The target was a DUF4325 domain-containing protein from Streptococcus suis, or possibly a single domain of it, and the binder was a 92-residue minibinder.

Target sequence: MITIRLNFKKSLIAISGREFGKDVYRNQIRNYLVGNEPVSLEFPDNIEAVASSFPQGLFSEELEKIGYEGVRKKYSVHSNVDGFVENFWESFE

Starting binder sequence: SNYYGIYIFKLDENGEEGELPWEALTSTLDLQDIKEILEPFLKKRLPSKEAEELVKKVQKIIKEALKENPDIKNENFYFSFGGKNFLLKIRR

This is the structural model for those sequences.
Amino acid sequence: MITIRLNFKKSLIAISGREFGKDVYRNQIRNYLVGNEPVSLEFPDNIEAVASSFPQGLFSEELEKIGYEGVRKKYSVHSNVDGFVENFWESFE
Amino acid sequence: SNYYGIYIFKLDENGEEGELPWEALTSTLDLQDIKEILEPFLKKRLPSKEAEELVKKVQKIIKEALKENPDIKNENFYFSFGGKNFLLKIRR
Repeated sequence: MITIRLNFKKSLIAISGREFGKDVYRNQIRNYLVGNEPVSLEFPDNIEAVASSFPQGLFSEELEKIGYEGVRKKYSVHSNVDGFVENFWESFE
Repeated sequence: SNYYGIYIFKLDENGEEGELPWEALTSTLDLQDIKEILEPFLKKRLPSKEAEELVKKVQKIIKEALKENPDIKNENFYFSFGGKNFLLKIRR
């Protein structure tokens, strides 16, 4: 299990956009991946909302490699914000 | 940076930036994205119908701003809603 603590400006409440998602993957996730090891993504408490475009960008490279079901099996998301995790996966269809 | 910062402030009685600003970072000014990230925040603070109407007001401001200048970089939009005054900032 690889745990990645995602880092965002502390004043941010919300994030969106496919290109922003792609950049977060490239800058904060890709270099820590180890083969097919499961990955836990931890979002900081200040991020309360994510638009669906952001996970689509975040997982765009992984979707090409292992598909939607593969991403859902490989990645888990953690947040202390109530309802965040459910909303995150609903925005990622 | 190629990202947009979007800030919404409720103005205080002196017309100054008040408490609890909403701040978002996005790579696009897509109106559906804005709804998805703003509406949950507002529904925690306002009745649902009022929150939905405020989201539509913000979307309309951004839509009209993009028609006037598709290359938005530094804009301030003062507006009234529900007897209160707000400031929407867009920065790139």

The site centred on a short target strand, Ala14 to Ser16, with the loop residues Ser11 to Ile13 before it and a helix bearing Glu19, Phe20 and Asp23 after it. Alongside lay the stretch from Glu48 to Ser53. The starting binder paired its second strand with the target's strand and laid its first helix against this neighbouring stretch. Every structure and binding outcome described here was computed, not measured. Each trial mutated the best design so far, called the working design.

Trial 1 made A24R in the binder's second strand, and the variant was predicted to bind far more weakly than the working design. Ala24 had rested against the target's Ala14, whereas with arginine no reliable binding arrangement emerged. A long, charged side chain probably could not fit where a methyl group had sat, and the mutation was dropped.

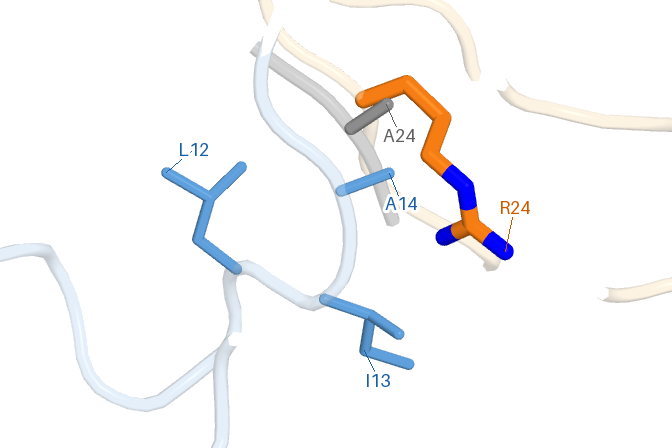
A24R beside target Leu12, Ile13 and Ala14, with the old side chain gray, the new one orange and target residues blue. These views use one predicted model apiece and draw its polar contacts as dashes; some don't hold up in repeat predictions, and the text doesn't count them.

Trial 2 combined E23N, in the same strand, with P70G, in a loop, and the model suggested higher affinity than before. Glu23 had formed a salt bridge with the target's Lys9, a hydrogen bond to Ser11 and backbone bonds with Ile13 and Ala14. Asn23 gave up the salt bridge but bonded to the backbone of Ser11 and Ile13, keeping the pairing with Ala14. A short amide may suit this exposed backbone, since it can both donate and accept hydrogen bonds. Position 70 had no lasting target contact in either form, but the credit could not be divided. Both mutations entered the working design.

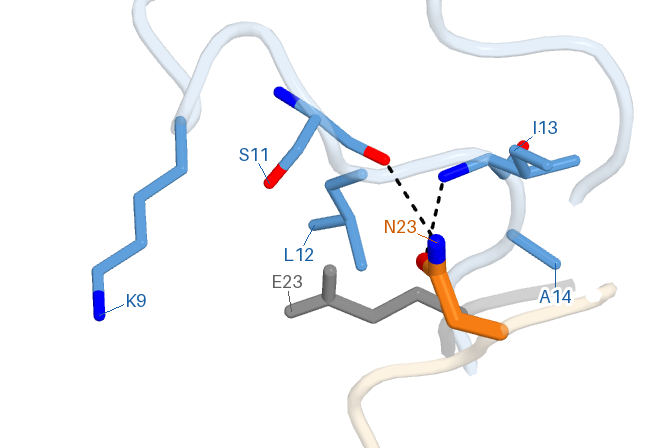
E23N with target Lys9 and Ser11 to Ala14.

Trial 3 made T26S in the second strand, and against the working design its predicted hold on the target was looser. Thr26 had hydrogen-bonded to both the backbone and the side chain of the target's Ser16. Serine, which lacks threonine's methyl group, kept the backbone bond but lost the other, while the binder's Asp33 picked up a bond to Ser16. That reshuffling did not clearly explain the decline. Thr26 stayed.

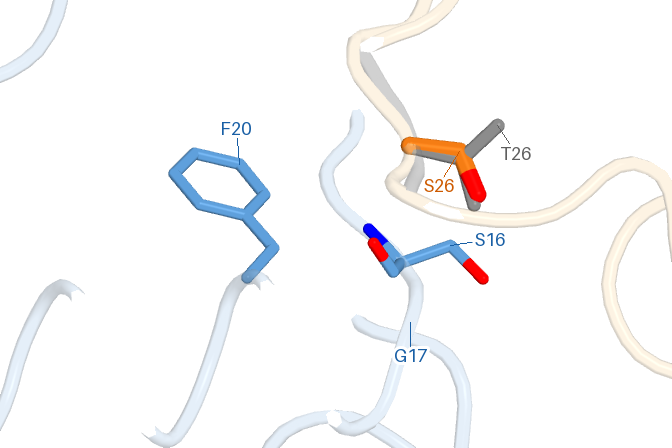
T26S with target Ser16, Gly17 and Phe20.

Trial 4 paired L25I with S27V, and affinity was estimated to be far lower than the working design's. Leu25, in the strand, had touched the target's Leu12 and Phe20 and paired with Ala14 and Ser16. Ser27, in the following loop, had hydrogen-bonded to the backbone of Glu19 and Phe20. The variant could not be placed with confidence. Valine has no hydroxyl to offer those backbone groups, a plausible cause, though isoleucine may have contributed. Neither was kept.

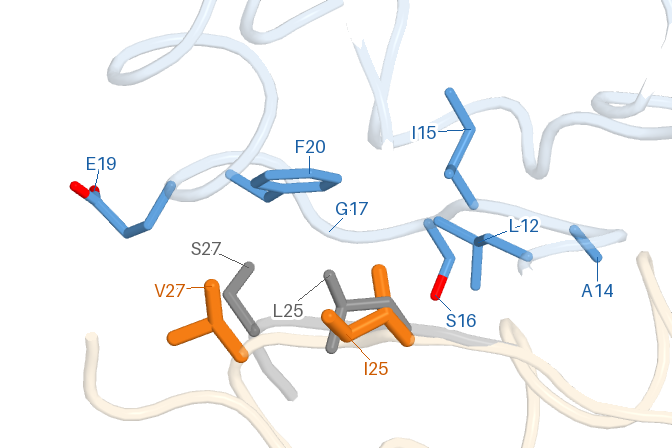
L25I and S27V with target Leu12, Ala14, Ser16, Glu19 and Phe20.

Trial 5 made N23Y and T26L, and the variant was predicted to bind much more weakly. The binder shifted, neither new residue held a lasting contact, and the backbone bond between its Leu25 and the target's Ser16 disappeared. Replacing small polar groups with bulky ones at both ends of the strand apparently disturbed the pairing. Both were discarded.

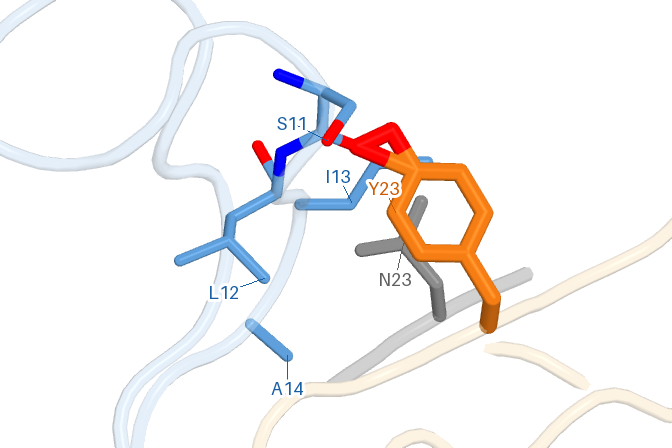
N23Y with target Ser11 to Ala14.

Trial 6 made N74A in the binder's third strand, and the model suggested that it raised affinity. Neither asparagine nor alanine stayed in contact with the target. The binder's Ile37 regained a contact with target Ser16 that it had lost in trial 2, but any effect of position 74 was presumably indirect. N74A joined the working design.

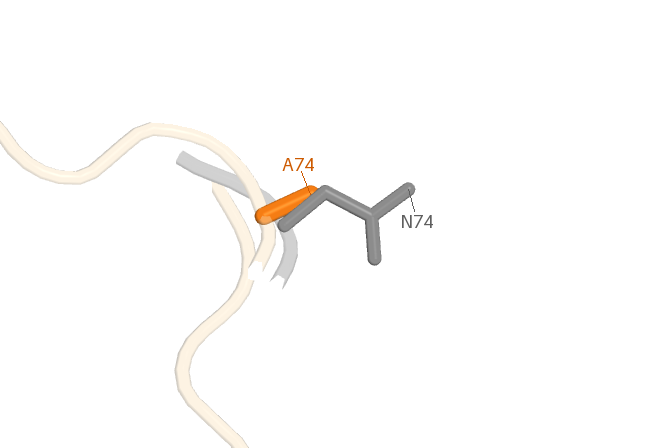
N74A, with no target residue near enough to be drawn.

Trial 7 repeated T26S on this updated design, and the predicted hold was neither firmer nor looser. Serine again kept the bond to the backbone of the target's Ser16 and lost the one to its side chain. The latter bond therefore seemed dispensable, at least here. The working design was unchanged.

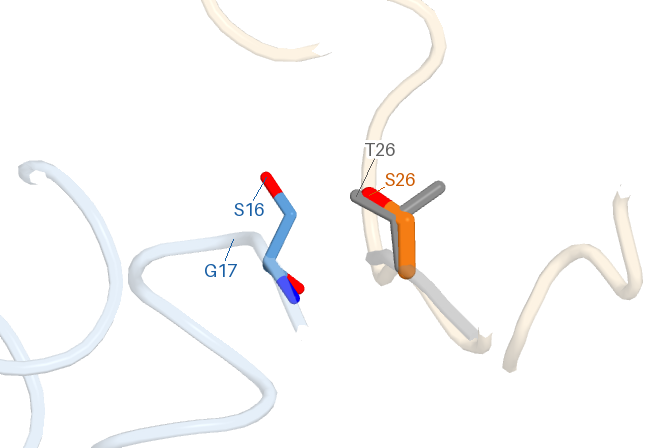
T26S with target Ser16 and Gly17.

Trial 8 returned to A24R, and affinity was estimated to be far below the working design's. Where alanine had met the target's Ala14, arginine once more left the binder without a dependable position. Seeing this in two backgrounds strengthened the inference that the spot could not accommodate it, and Ala24 remained.

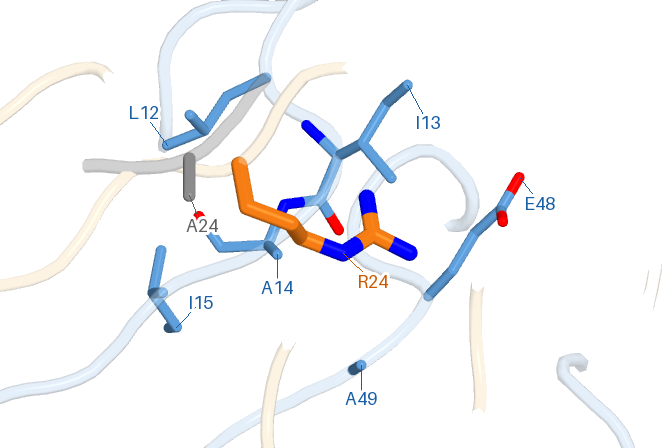
A24R, laid onto the earlier design's pose, with target Leu12 to Ile15, Glu48 and Ala49.

Trial 9 combined A24Y with D33S, in the first helix, and the variant was predicted to bind far more weakly. Tyr24 reached beyond the target's Ala14 to Ile15 and Ser16, hydrogen-bonding to the latter. However, Ser33 only grazed the target, where Asp33 had touched Ala51 and bonded to Ser53. The binder's Ser27 also lost its backbone bond with Ser16, and Glu36 its bond to the side chain of Ser52. New contacts at one position evidently did not offset these losses, for which either mutation could be responsible. Neither was kept.

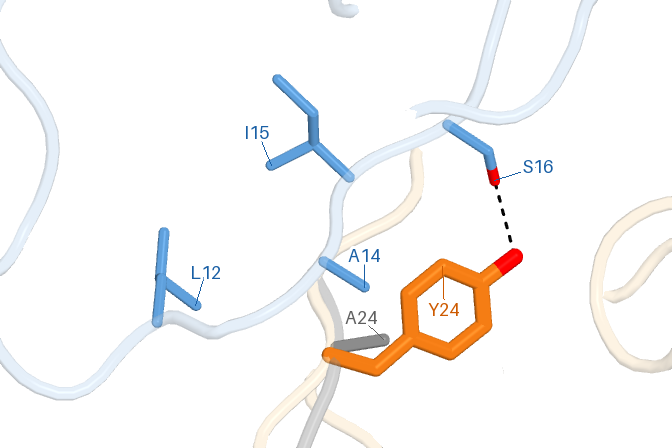
A24Y with target Leu12 and Ala14 to Ser16.

Trial 10 made L25I and D33A, and the model put affinity far lower than before. Ile25 preserved leucine's contacts, but Ala33 could not bond to the target's Ser53, and the binder's Thr26 lost its bond to the backbone of Ser16. Loss of the aspartate's carboxylate was a likely cause, although isoleucine, which branches close to the backbone, could have disturbed its neighbour. Both were dropped.

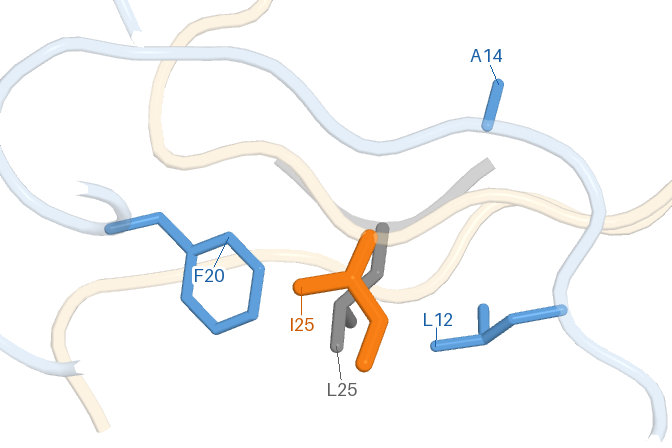
L25I with target Leu12, Ala14 and Phe20.

Trial 11 made E52K in the binder's second helix, and the predicted hold was about as firm as the working design's. Neither residue engaged the target, which probably explained why reversing the charge mattered so little. Glu52 stayed.

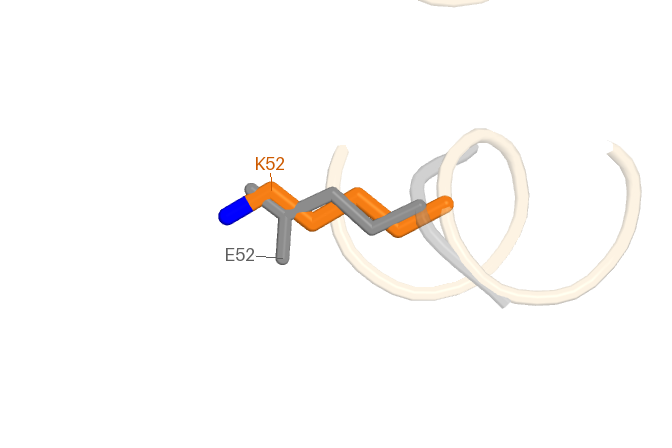
E52K, with no target residue near enough to be drawn.

Trial 12 made T26N, and affinity was estimated to be far lower than the working design's. Threonine's bonds to the target's Ser16 gave way to a complex that could not be modelled reliably. Since serine had preserved the pairing, polarity alone seemed insufficient: the position apparently needed a compact hydroxyl rather than a longer amide. The mutation was discarded.

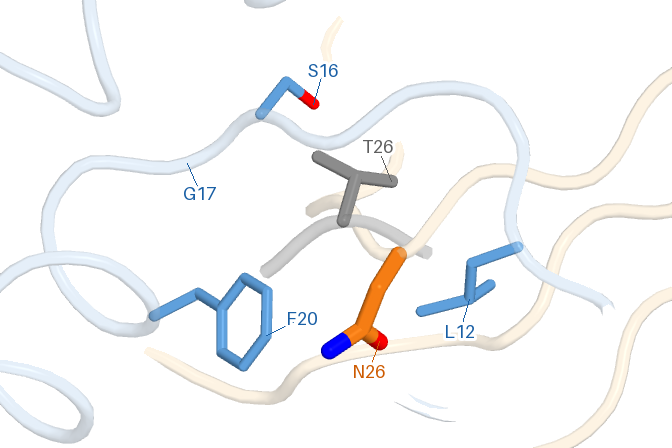
T26N with target Leu12, Ser16, Gly17 and Phe20.

Trial 13 made L25Y, and the variant was predicted to bind about as well as the working design. Tyrosine lay against the target's Leu12 and Phe20 and kept the backbone bonds with Ala14 and Ser16, just as leucine had. This hydrophobic patch seemed to have room for a ring without rewarding it, so Leu25 was retained.

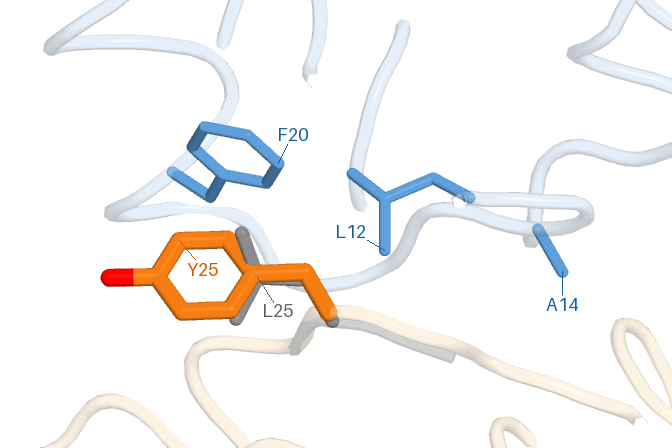
L25Y with target Leu12, Ala14 and Phe20.

Trial 14 paired Y3R, in a loop near the binder's N-terminus, with N23F, and the model suggested much lower affinity. Tyr3 had leaned on the target's Phe20 and hydrogen-bonded to its Asp23, while the binder's Asn23 had bonded to the backbone of Ser11 and Ile13. No trustworthy complex resulted. Arginine could in principle pair with the aspartate, but it removed an aromatic ring, and phenylalanine's side chain cannot replace an amide's hydrogen bonds. Either might have been to blame, and neither was kept.

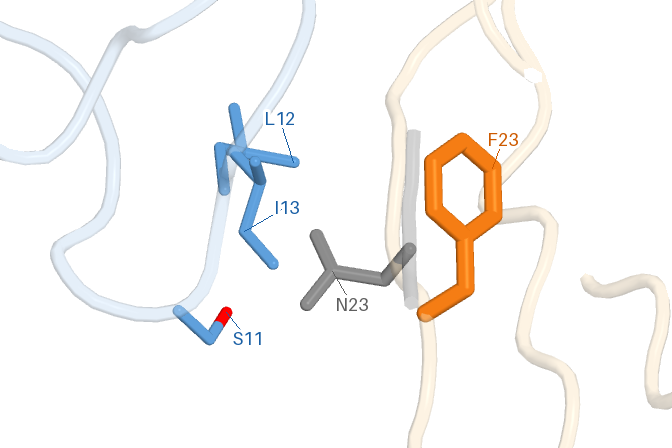
N23F with target Ser11, Leu12 and Ile13.

Trial 15 made L25G and I37F, and the predicted hold was far looser. Leu25 had covered the target's Leu12 and Phe20, and Ile37, in the first helix, had nestled among Ala14, Ser16, Val50 and Ala51. The variant found no convincing placement. Glycine removes hydrophobic surface and tends to destabilize strands, while phenylalanine may have crowded Ile37's niche. The two effects could not be separated, and both mutations were dropped.

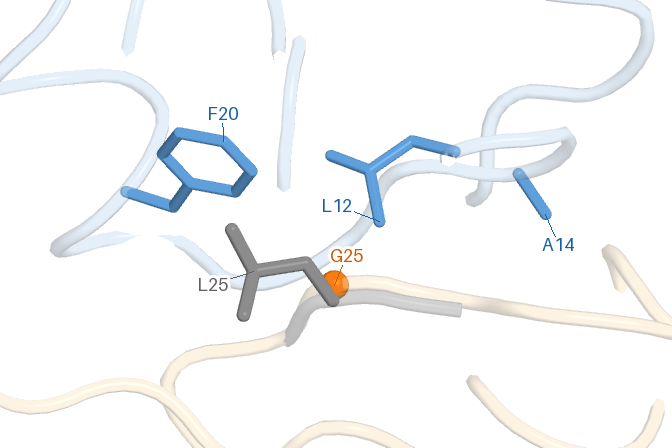
L25G with target Leu12, Ala14 and Phe20.

Trial 16 combined P21Y, in the second strand, with T26S, and affinity was estimated to be higher than the working design's. Tyr21, like proline, only brushed the target's Ile13, and Ser26 kept the bond to the backbone of Ser16. Elsewhere, the binder's Arg45 gained a salt bridge with the target's Glu48. Because T26S alone had been neutral on this design, the gain presumably involved P21Y, alone or in combination, perhaps because removing proline relaxed the strand. Both were carried forward.

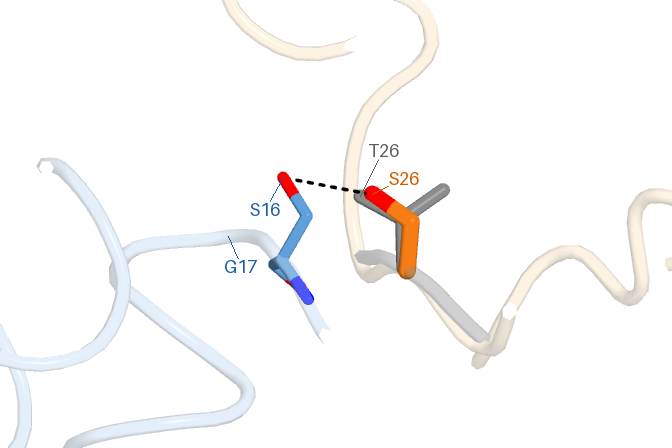
T26S with target Ser16 and Gly17.

Trial 17 made R45K in the first helix, and the variant was predicted to bind about the same as the working design. Lysine kept the positive charge but lost the salt bridge with the target's Glu48. That bridge therefore seemed to contribute little and was unlikely to explain the previous gain. Arg45 stayed.

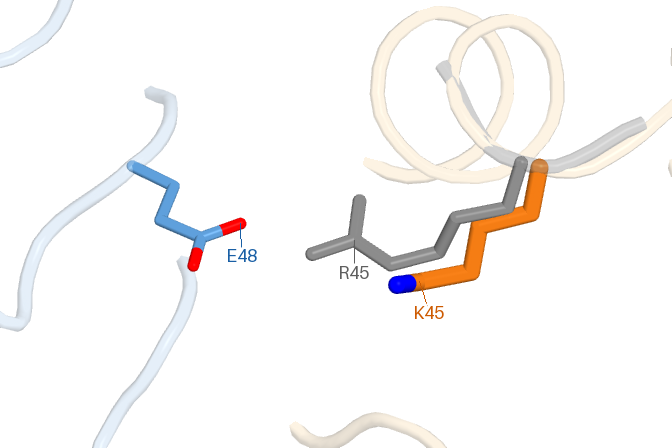
R45K with target Glu48.

Trial 18 made A24F and S26N, and the model left affinity far lower than before. The small residues had met the target's Ala14 and Ser16 respectively, and with their replacements the binder could not be positioned reliably. Asparagine at position 26 had been similarly disruptive alone, so this said little about phenylalanine itself. Neither was kept.

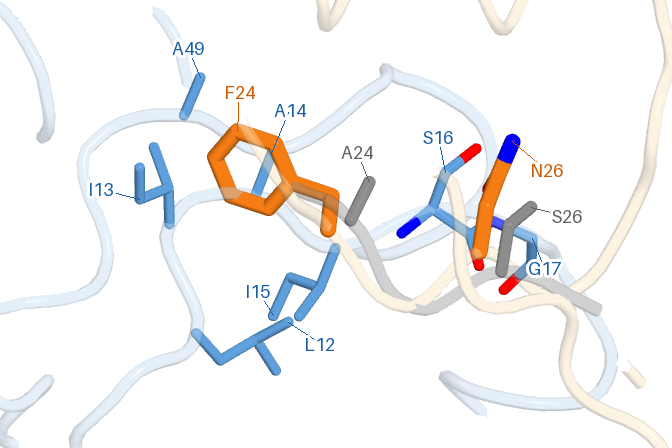
S26N and A24F, laid onto the earlier design's pose, with target Leu12 to Gly17 and Ala49.

The best design overall came from trial 16 and carried P21Y, E23N, T26S, P70G and N74A. It was predicted to bind far better than the starting design, with a confidently modelled interface.

Final binder sequence: SNYYGIYIFKLDENGEEGELYWNALSSTLDLQDIKEILEPFLKKRLPSKEAEELVKKVQKIIKEALKENGDIKAENFYFSFGGKNFLLKIRR

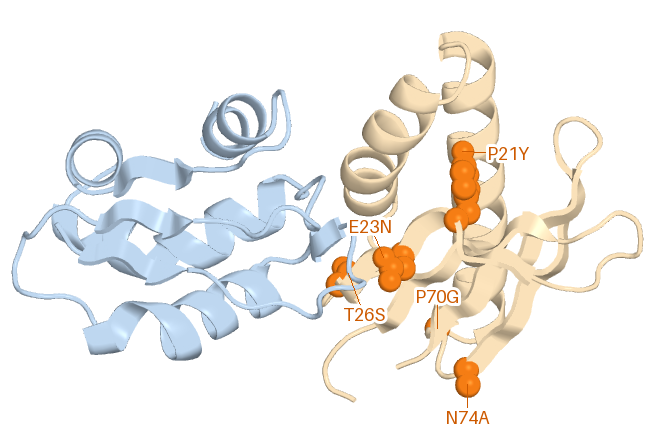
The final complex, with the target pale blue, the binder pale orange and side chains that differ from the start as orange spheres.

For this target, the predictions favored a binder strand paired closely with Ala14 to Ser16. Along that strand, they favored asparagine at position 23 for the exposed target backbone, alanine at 24, leucine or tyrosine at 25 against Leu12 and Phe20, and threonine or serine at 26, followed by Ser27 to meet the backbone of Glu19 and Phe20. On the binder's helix, Asp33 and Glu36 bonded to the target's Ser53 and Ser52, while Ile37 and Phe41 supplied hydrophobic contact, and Tyr3 covered Phe20 from its loop. Support for these helix and loop residues came only from contacts or paired mutations. The clearest things to avoid were arginine at 24 and asparagine at 26, and variants with an aromatic residue at 23 or without Asp33 also fared poorly. Overall, the predictions favored a snug fit and hydrogen bonds to the target's backbone over salt bridges at the rim, with room for gains from positions outside the interface.